# A nanobody against a Devosia plasmid stabilization protein

The starting design is a nanobody that sits across an exposed loop of its target, a plasmid stabilization protein from Devosia (possibly one domain of it).

Target sequence: MPSRELQLTSATHDDLRRLAKYIIESAGMPATAAAYVRRIEERCADLCDFPAVGRNLSDVRAGLRVLPFEGVVIVFETTSTVVRVLRIYGQRQNYERHLRHQHRRR

Starting nanobody: QVQLVESGGGLVQAGGSLRLSCAASGFTSPIRNMAWYRQAPGKEREWVAAINSVTGRTKYADSVKGRFTISRDNAKNTVYLQMNSLKPEDTAVYYCYVESDSEYWGQGTQVTVSA

Predicted starting complex, target first:
């Protein structure tokens, strides 16, 4: 049986970079910021085995899912071979509205 | 054709136990993932526990960790949810979920935990 491959989009890399920068600038804790980003990345990799743990938003886009984790929301999609992380949002407010505007093409 | 049949739901007092079963049949593609979800009245359906059919790894929602155990019968395509130390907050319709070539859902079984 094929396992899924993890892909992080450039937008996701940018989101993680901004999150780390925010923590460093607001709290002055670069080691804490790095550890937090690492935990988020590890959680993303775990989705390759357990993609169904995310809440399904297929009404917005087939395969689209969201997973809250330690103060962020991981937005990802699945295919038969890939888990692709699209975005990491910091607060839960408005991310669903934003996703519906971004992925609405009907 | 594809069928998911849940059983084992019911009424139980807080602190009690129930074991849910889901028999999966009619699949022509390999099963990749099996899981349980639940939905309480007026709330969105949420995942509860999952088992990866290839690796056997399990994962649990924080709210049930240490109390619930997901397992499967390797010979029967049957997934179980052993629910111990039940709380009124566990009251919901529990749905079997299977991922293979597509996503498949059972019709659900009611679990009611009285105070």
């Amino acid at each position: 049986m094929p396992s899924r491959e993890l892909q992080l989009t450039s937008a996701t890399h940018d989101d993680l970079r901004r999150l780390a920068k925010y923590i460093i600038e607001s709290a002055g804790m670069p080691a804490t910021a790095a550890a937090y980003v690492r935990r988020i990345e590890e959680r993303c990799a775990d989705l390759c085995d357990f993609p169904a743990v995310g809440r399904n938003l297929s009404d917005v886009r087939a395969g689209l899912r969201v997973l809250p984790f330690e103060g962020v929301v991981i937005v990802f999609e699945t295919t038969s071979t890939v888990v692709r992380v699209l975005r990491i949002y910091g607060q839960r407010q408005n991310y669903e509205r934003h996703l519906r505007h971004q992925h609405r093409r009907r | 054709q594809v069928q998911l049949v849940e059983s084992g739901g019911g009424l139980v007092q807080a602190g009690g136990s129930l074991r849910l079963s889901c028999a999966a049949s009619g699949f022509t593609s390999p099963i990749r993932n099996m899981a349980w979800y639940r939905q309480a009245p007026g709330k969105e359906r949420e995942w509860v526990a999952a088992i990866n059919s290839v690796t056997g790894r399990t994962k649990y929602a924080d709210s049930v960790k240490g109390r619930f155990t997901i397992s499967r019968d390797n010979a029967k395509n049957t997934v179980y949810l052993q629910m111990n130390s039940l709380k009124p907050e566990d009251t919901a319709v529990y749905y079997c979920y299977v991922e293979s070539d597509s996503e498949y859902w059972g019709q659900g079984t009611q679990v009611t935990v009285s105070a």

Residues are numbered sequentially along each chain, without an antibody numbering scheme. All structures here are computed, and every effect is a prediction from the modelled interface rather than a measurement.

The binder's CDR2 gathers around target Phe50 and forms salt bridges to the neighbouring Asp46 and Asp49. Framework residues Tyr37 and Trp47 meet target Ala52 and Val53, CDR1 lies near the target's N-terminus, and glutamates in CDR3 pair with target Arg4 and Arg65. Each trial alters the working design, the best so far, and is compared with it.

## CDR1 and the target's N-terminus

The first trial is P30D, at a binder proline that rests against target Met1. Binding is predicted to stay about the same. Aspartate keeps that contact, suggesting that the proline ring is not essential. The starting design is retained.

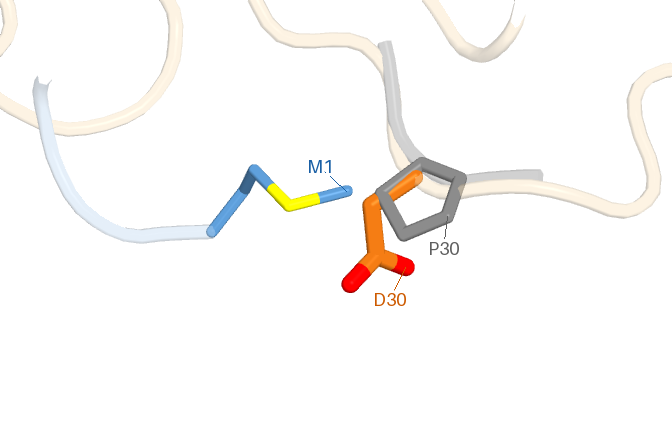
P30D beside target Met1, with the old side chain gray, the new one orange and target residues blue. Each close-up shows one of several predicted models, with close polar atoms joined by dashes; only those that persist from model to model count as bonds in the text.

Trial 2 combines P30W, N33W, N52R and R57T. Besides Pro30, these replace binder Asn33 and Asn52, which hydrogen-bond to the backbone of target Asp49, and Arg57, which pairs with target Asp46 and Asp49. The set is predicted to impair binding severely, and no reliable pose emerges. Crowding and lost polar contacts are both plausible causes.

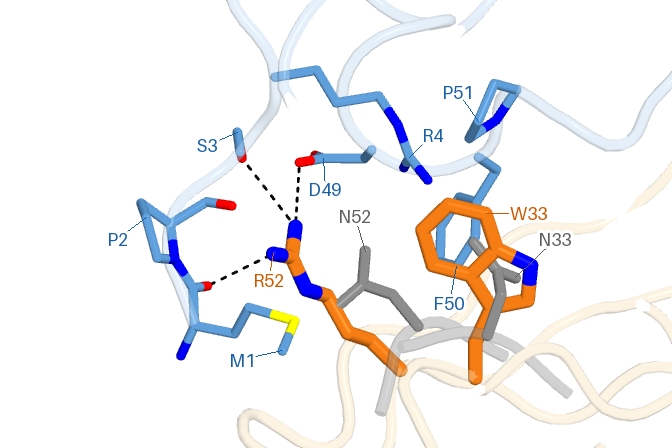
N33W and N52R near target Arg4, Asp49 and Phe50.

Trial 3 makes P30R, I31F, R32Y and R57H. Binder Pro30 touches target Met1, Ile31 has no steady partner, Arg32 meets target Ser80 close to the like-charged Arg4, and Arg57 holds the aspartates. A large loss of binding is predicted, with the placement left uncertain. Histidine, shorter and mostly neutral, may replace arginine poorly, but the CDR1 changes could also be responsible.

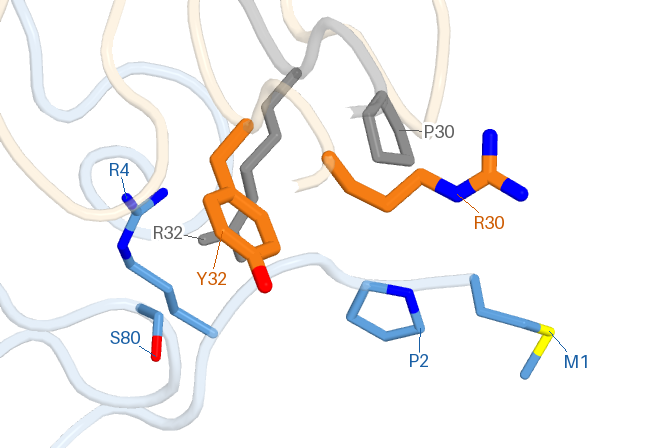
R32Y and P30R near target Met1, Arg4 and Ser80.

## CDR2 and the surface around target Phe50

I51V and T58I, in trial 4, alter binder residues that only graze target Phe50. The pair is predicted to improve binding and enters the working design. Both new side chains remain peripheral, and binder Pro30 loses touch with target Met1, so the contacts do not explain the gain.

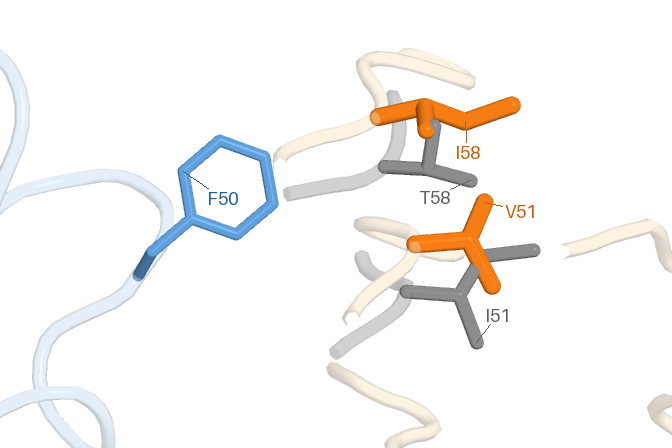
I51V and T58I beside target Phe50.

Trial 5 brings R32V, N52L, V54F and E99D. Binder Arg32 touches target Arg4 and Ser80, Asn52 meets target Asp49 and Phe50, Val54 now lacks a steady contact, and Glu99 pairs with target Arg4. Together they are predicted to impair binding greatly, and the complex cannot be modelled with confidence. Leucine cannot supply asparagine's hydrogen bond, and aspartate has less reach than glutamate, either of which may matter.

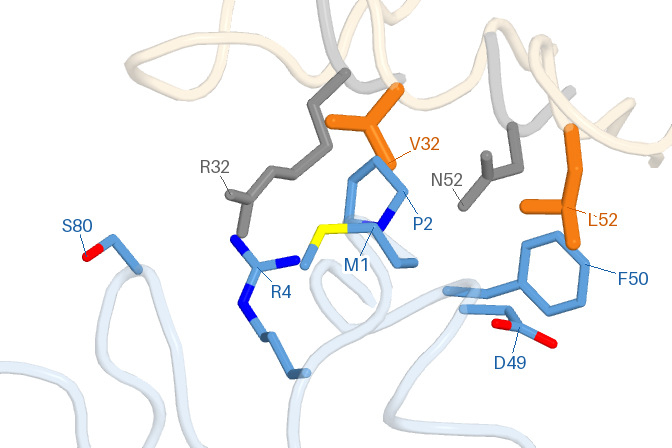
R32V and N52L near target Arg4, Asp49, Phe50 and Ser80.

Trial 6 introduces N33T, I58F, K59I and Y97T. Binder Asn33 bonds to the backbone of target Asp49, Ile58 skims target Phe50, and Tyr97 rests on target Ala52. Lys59 lies on target Phe50 and pairs with Asp46, but sits near the positive Arg43. The prediction is improved binding, and all four are carried forward.

Thr33 and Ile59 both lie against target Phe50, while Phe58 stays marginal and Thr97 has no steady contact. Binder Tyr37 gains a hydrogen bond to target Arg65 and Trp47 reaches target Leu67, though Arg32 loses its bond to target Ser80. A less polar surround for the aromatic ring, with repulsion relieved, may outweigh the lost salt bridge, but no one substitution can be credited.

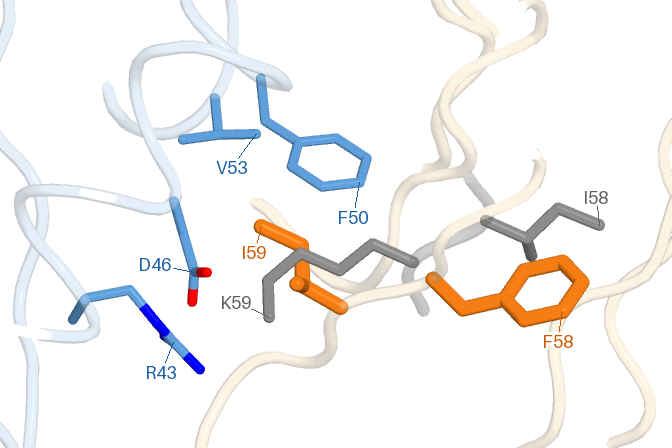
K59I and I58F near target Arg43, Asp46, Phe50 and Val53.

In trial 7, I59T replaces the binder isoleucine lying on target Phe50. This alone is predicted to impair binding sharply. Threonine still touches the ring and even adds a hydrogen bond to target Arg43, which apparently cannot make up for a smaller, more polar side chain. Ile59 stays.

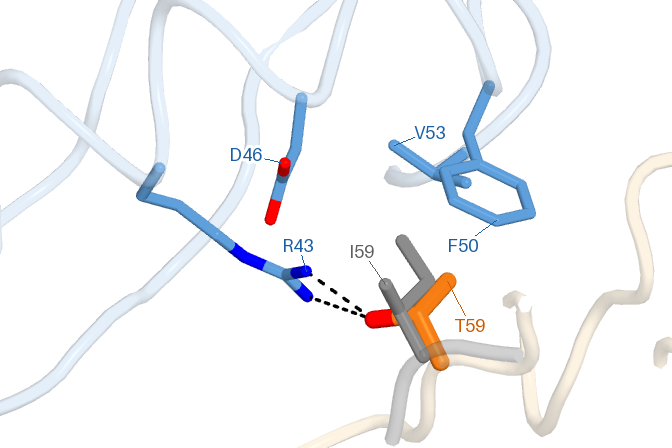
I59T among target Arg43, Asp46, Phe50 and Val53.

Trial 8 pairs R57Y with I59Y. Both binder residues flank target Phe50, and Arg57 also bridges to the target aspartates. Predicted binding falls steeply, without a dependable pose. Tyrosines can stack on aromatic rings, but here they remove a positive charge and may be too bulky.

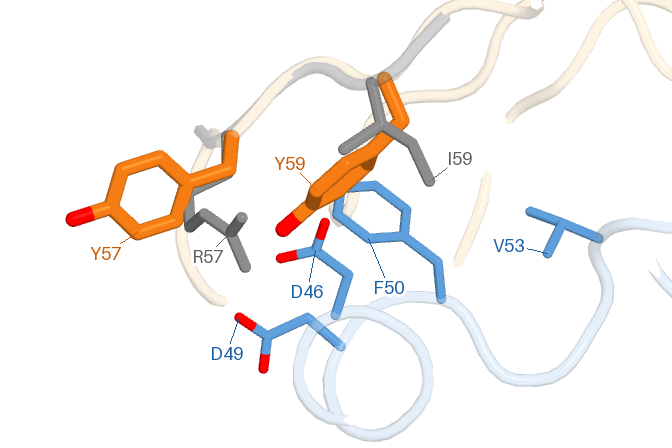
I59Y and R57Y, laid onto the earlier pose, near target Asp46, Asp49 and Phe50.

N52Y and R57Q follow in trial 9, at binder residues that each combine contact with target Phe50 and a polar link to Asp49. These are predicted to impair binding heavily, and no clear pose is found. Glutamine cannot form a salt bridge, and tyrosine is unlikely to reproduce asparagine's short backbone bond.

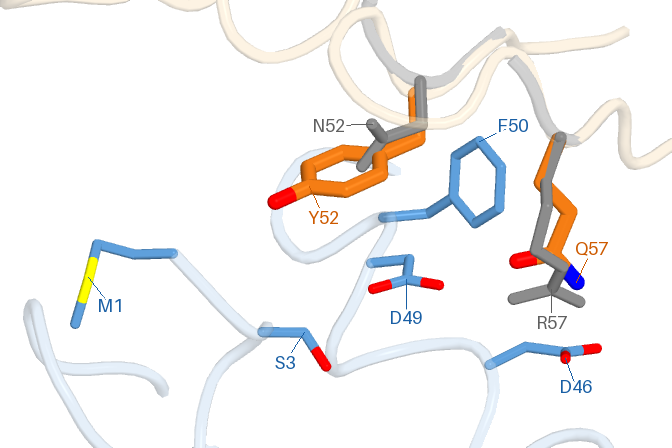
N52Y and R57Q, laid onto the earlier pose, near target Asp46, Asp49 and Phe50.

## The charged rim and the centre of the interface

Trial 10 makes R32S, N52D, R57N and E103Q. Binder Arg32 is near target Arg4, Asn52 and Arg57 engage the target's Asp46–Phe50 stretch, and Glu103 pairs with target Arg65. The outcome is a large predicted loss, with no trustworthy placement. Any relief of repulsion at position 32 may be outweighed by removing salt bridges and adding an acid beside target Asp49.

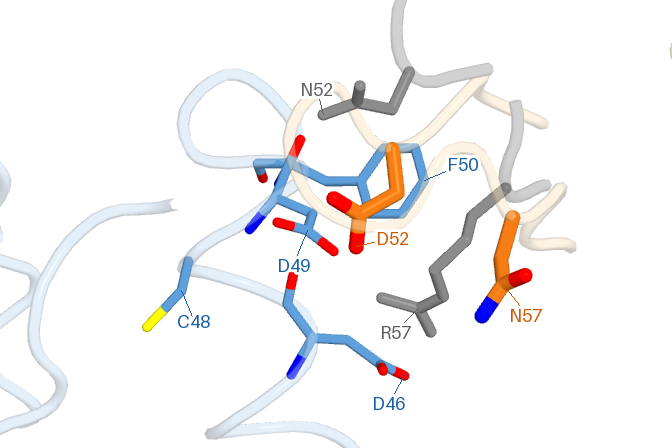
N52D and R57N, laid onto the earlier pose, near target Asp46, Asp49 and Phe50.

Trial 11 combines A50T, T55E, E99T and E103Y. Binder Ala50 sits against target Phe50, Thr55 brushes target Asp49, and the glutamates pair with target Arg4 and Arg65. Binding is predicted to be greatly impaired, and the pose is unresolved. Moving negative charge away from the target's arginines and toward its aspartate is one likely cost.

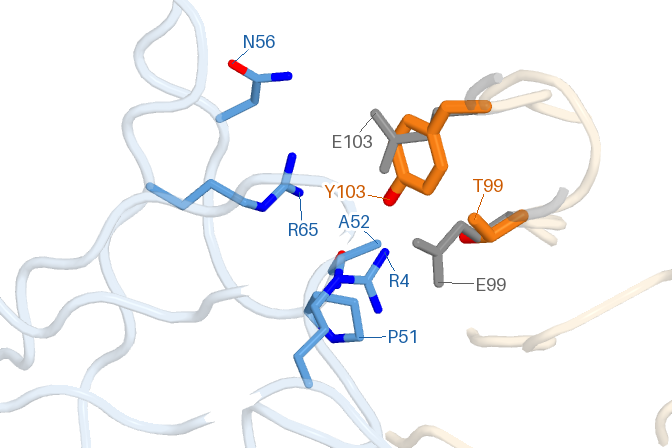
E103Y and E99T, laid onto the earlier pose, near target Arg4, Ala52 and Arg65.

In trial 12, A50M, V51I, I59F and E99Q alter binder Ala50 and Ile59 on target Phe50, the peripheral Val51, and the glutamate paired with target Arg4. The combination is predicted to impair binding markedly and yields no convincing complex. Larger side chains may overfill the space around the ring, although the missing charge could contribute too.

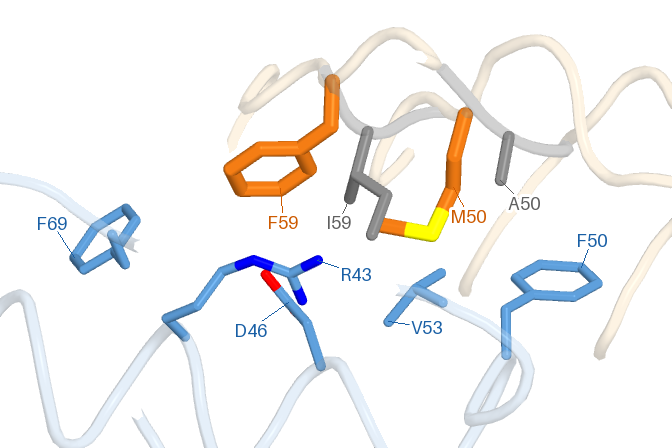
I59F and A50M near target Phe50, Val53 and Phe69.

## Side chains facing target Phe50 and Ala52

Trial 13 tests I59V, shortening the binder side chain on target Phe50 by one carbon. This is predicted to impair binding, though less than threonine does. Valine keeps the contact and presumably covers less surface. Since valine and threonine are similar in shape, the comparison suggests that both reach and nonpolar character count.

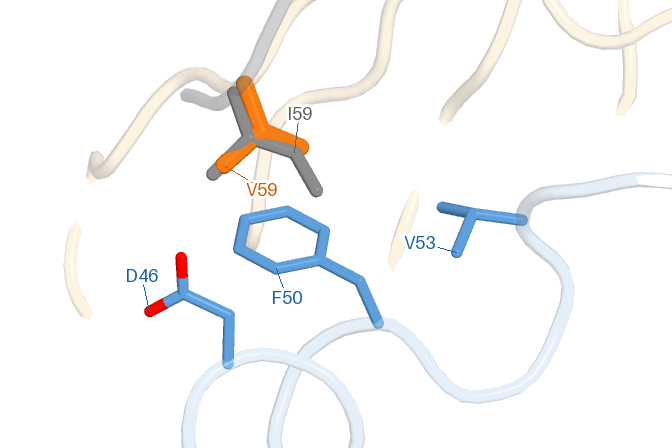
I59V beside target Asp46, Phe50 and Val53.

T33W, in trial 14, enlarges another binder residue resting on target Phe50. A large impairment of binding is predicted. Tryptophan meets target Ala52 instead, the nanobody shifts, and binder Tyr37 loses its hydrogen bond to target Arg65. The indole seems too big for the place threonine occupies.

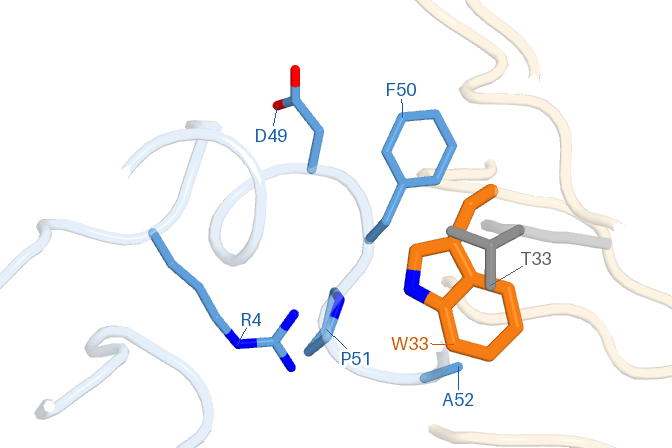
T33W near target Phe50, Pro51 and Ala52.

Trial 15 is F58A, at a binder residue in only glancing contact with target Phe50. The substitution is predicted to improve binding and joins the working design. Alanine is just as marginal. Elsewhere, binder Asp62 meets target Phe69 and Arg32 meets target Met1, while Arg57 loses its salt bridge to target Asp49. A small adjustment in seating may be responsible, as the local contact offers no explanation.

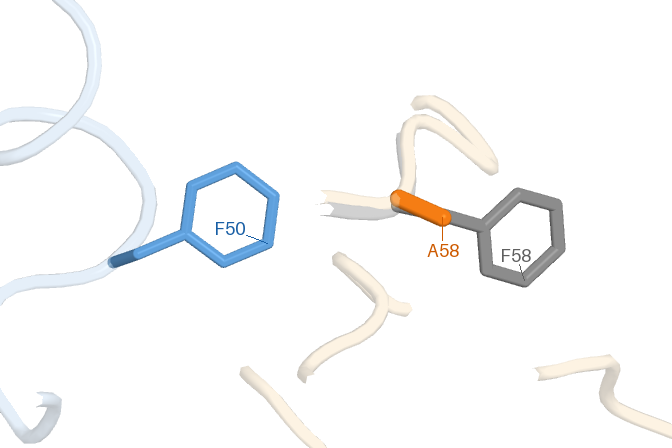
F58A beside target Phe50.

Trial 16 joins R32M and A50W. Binder Arg32 now lies on target Met1 near Arg4, and Ala50 faces target Phe50. The pair is predicted to impair binding drastically, leaving no credible pose. Tryptophan probably cannot fit where a methyl group meets the ring, though its effect is not isolated.

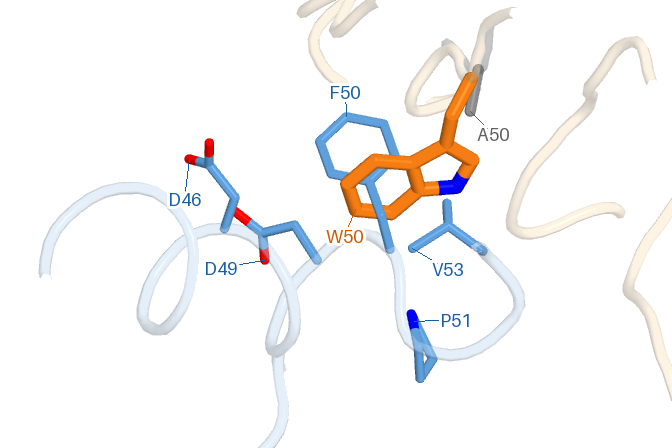
A50W, laid onto the earlier pose, near target Phe50, Pro51 and Val53.

Trial 17 reverses a charge with E103R, at a binder glutamate now only loosely touching target Ala52 and Arg65. Weaker binding is predicted. Arginine hydrogen-bonds to the backbone of target Ala52 but brings like charge near Arg65. Binder Asn52 and Glu99 also lose their links to target Asp49 and Arg4, suggesting that repulsion unsettles the wider interface.

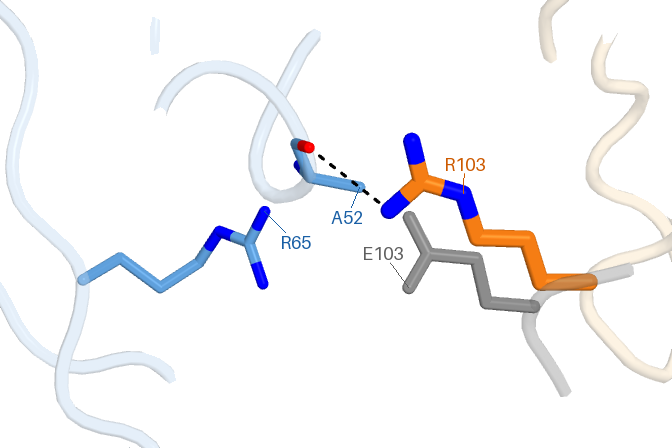
E103R beside target Ala52 and Arg65.

In trial 18, I59K restores the original lysine where binder Ile59 lies against target Asp46 and Phe50. The reversion is predicted to impair binding severely, and no reliable pose remains. Lost nonpolar packing and repulsion from target Arg43 are plausible reasons. The starting design accommodates lysine, however, so the penalty probably depends on the other substitutions.

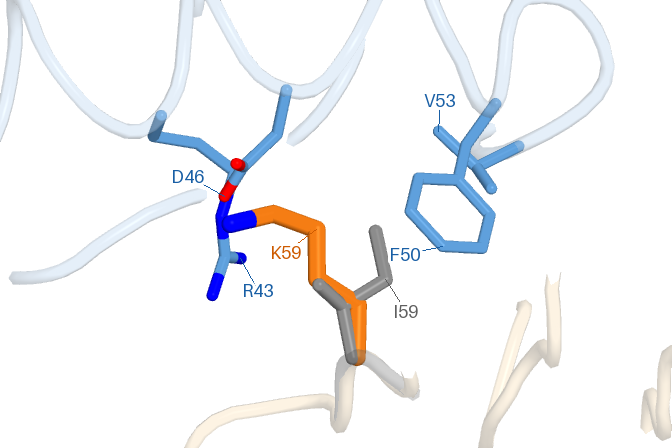
I59K, laid onto the earlier pose, near target Arg43, Asp46 and Phe50.

## The interface as a whole

The best design is that of trial 15, carrying N33T, I51V, T58A, K59I and Y97T relative to the start. It is predicted to bind far better than the starting nanobody, with moderate confidence in the modelled interface.

Final nanobody: QVQLVESGGGLVQAGGSLRLSCAASGFTSPIRTMAWYRQAPGKEREWVAAVNSVTGRAIYADSVKGRFTISRDNAKNTVYLQMNSLKPEDTAVYYCTVESDSEYWGQGTQVTVSA

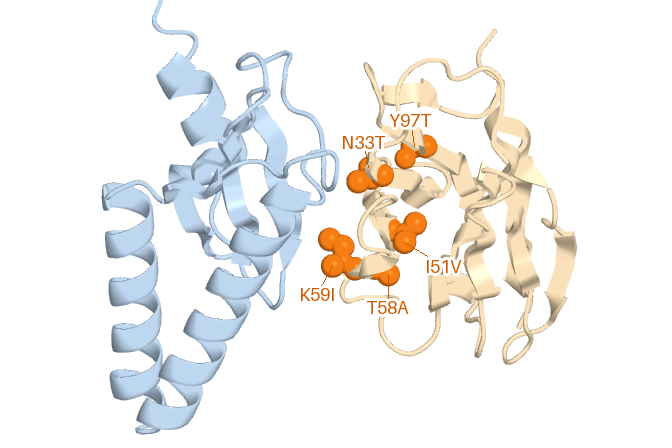
The final complex, with the target pale blue, the binder pale orange and side chains that differ from the start as orange spheres.

The predictions favor a close fit around target Phe50, made by binder Thr33, Ala50, Asn52, Arg57 and Ile59. Position 59 does best with isoleucine, while smaller, polar or charged replacements fare worse. Position 33 suits a compact side chain, as position 50 probably does, and the peripheral position 58 prefers alanine to phenylalanine.

Around this centre, the predictions favor keeping binder Asn52 on the backbone of target Asp49, Arg57 against target Asp46, and Glu99 against target Arg4. Every variant replacing them fares badly, although none changes them singly. Binder Tyr37, Trp47 and Asp62, never varied, extend the interface over target Ala52–Gly54, Arg65, Leu67, Phe69 and Glu70. The features to avoid are bulky residues crowding target Phe50, positive charge near target Arg65, and new hydrogen bonds bought at the cost of packing or charge complementarity.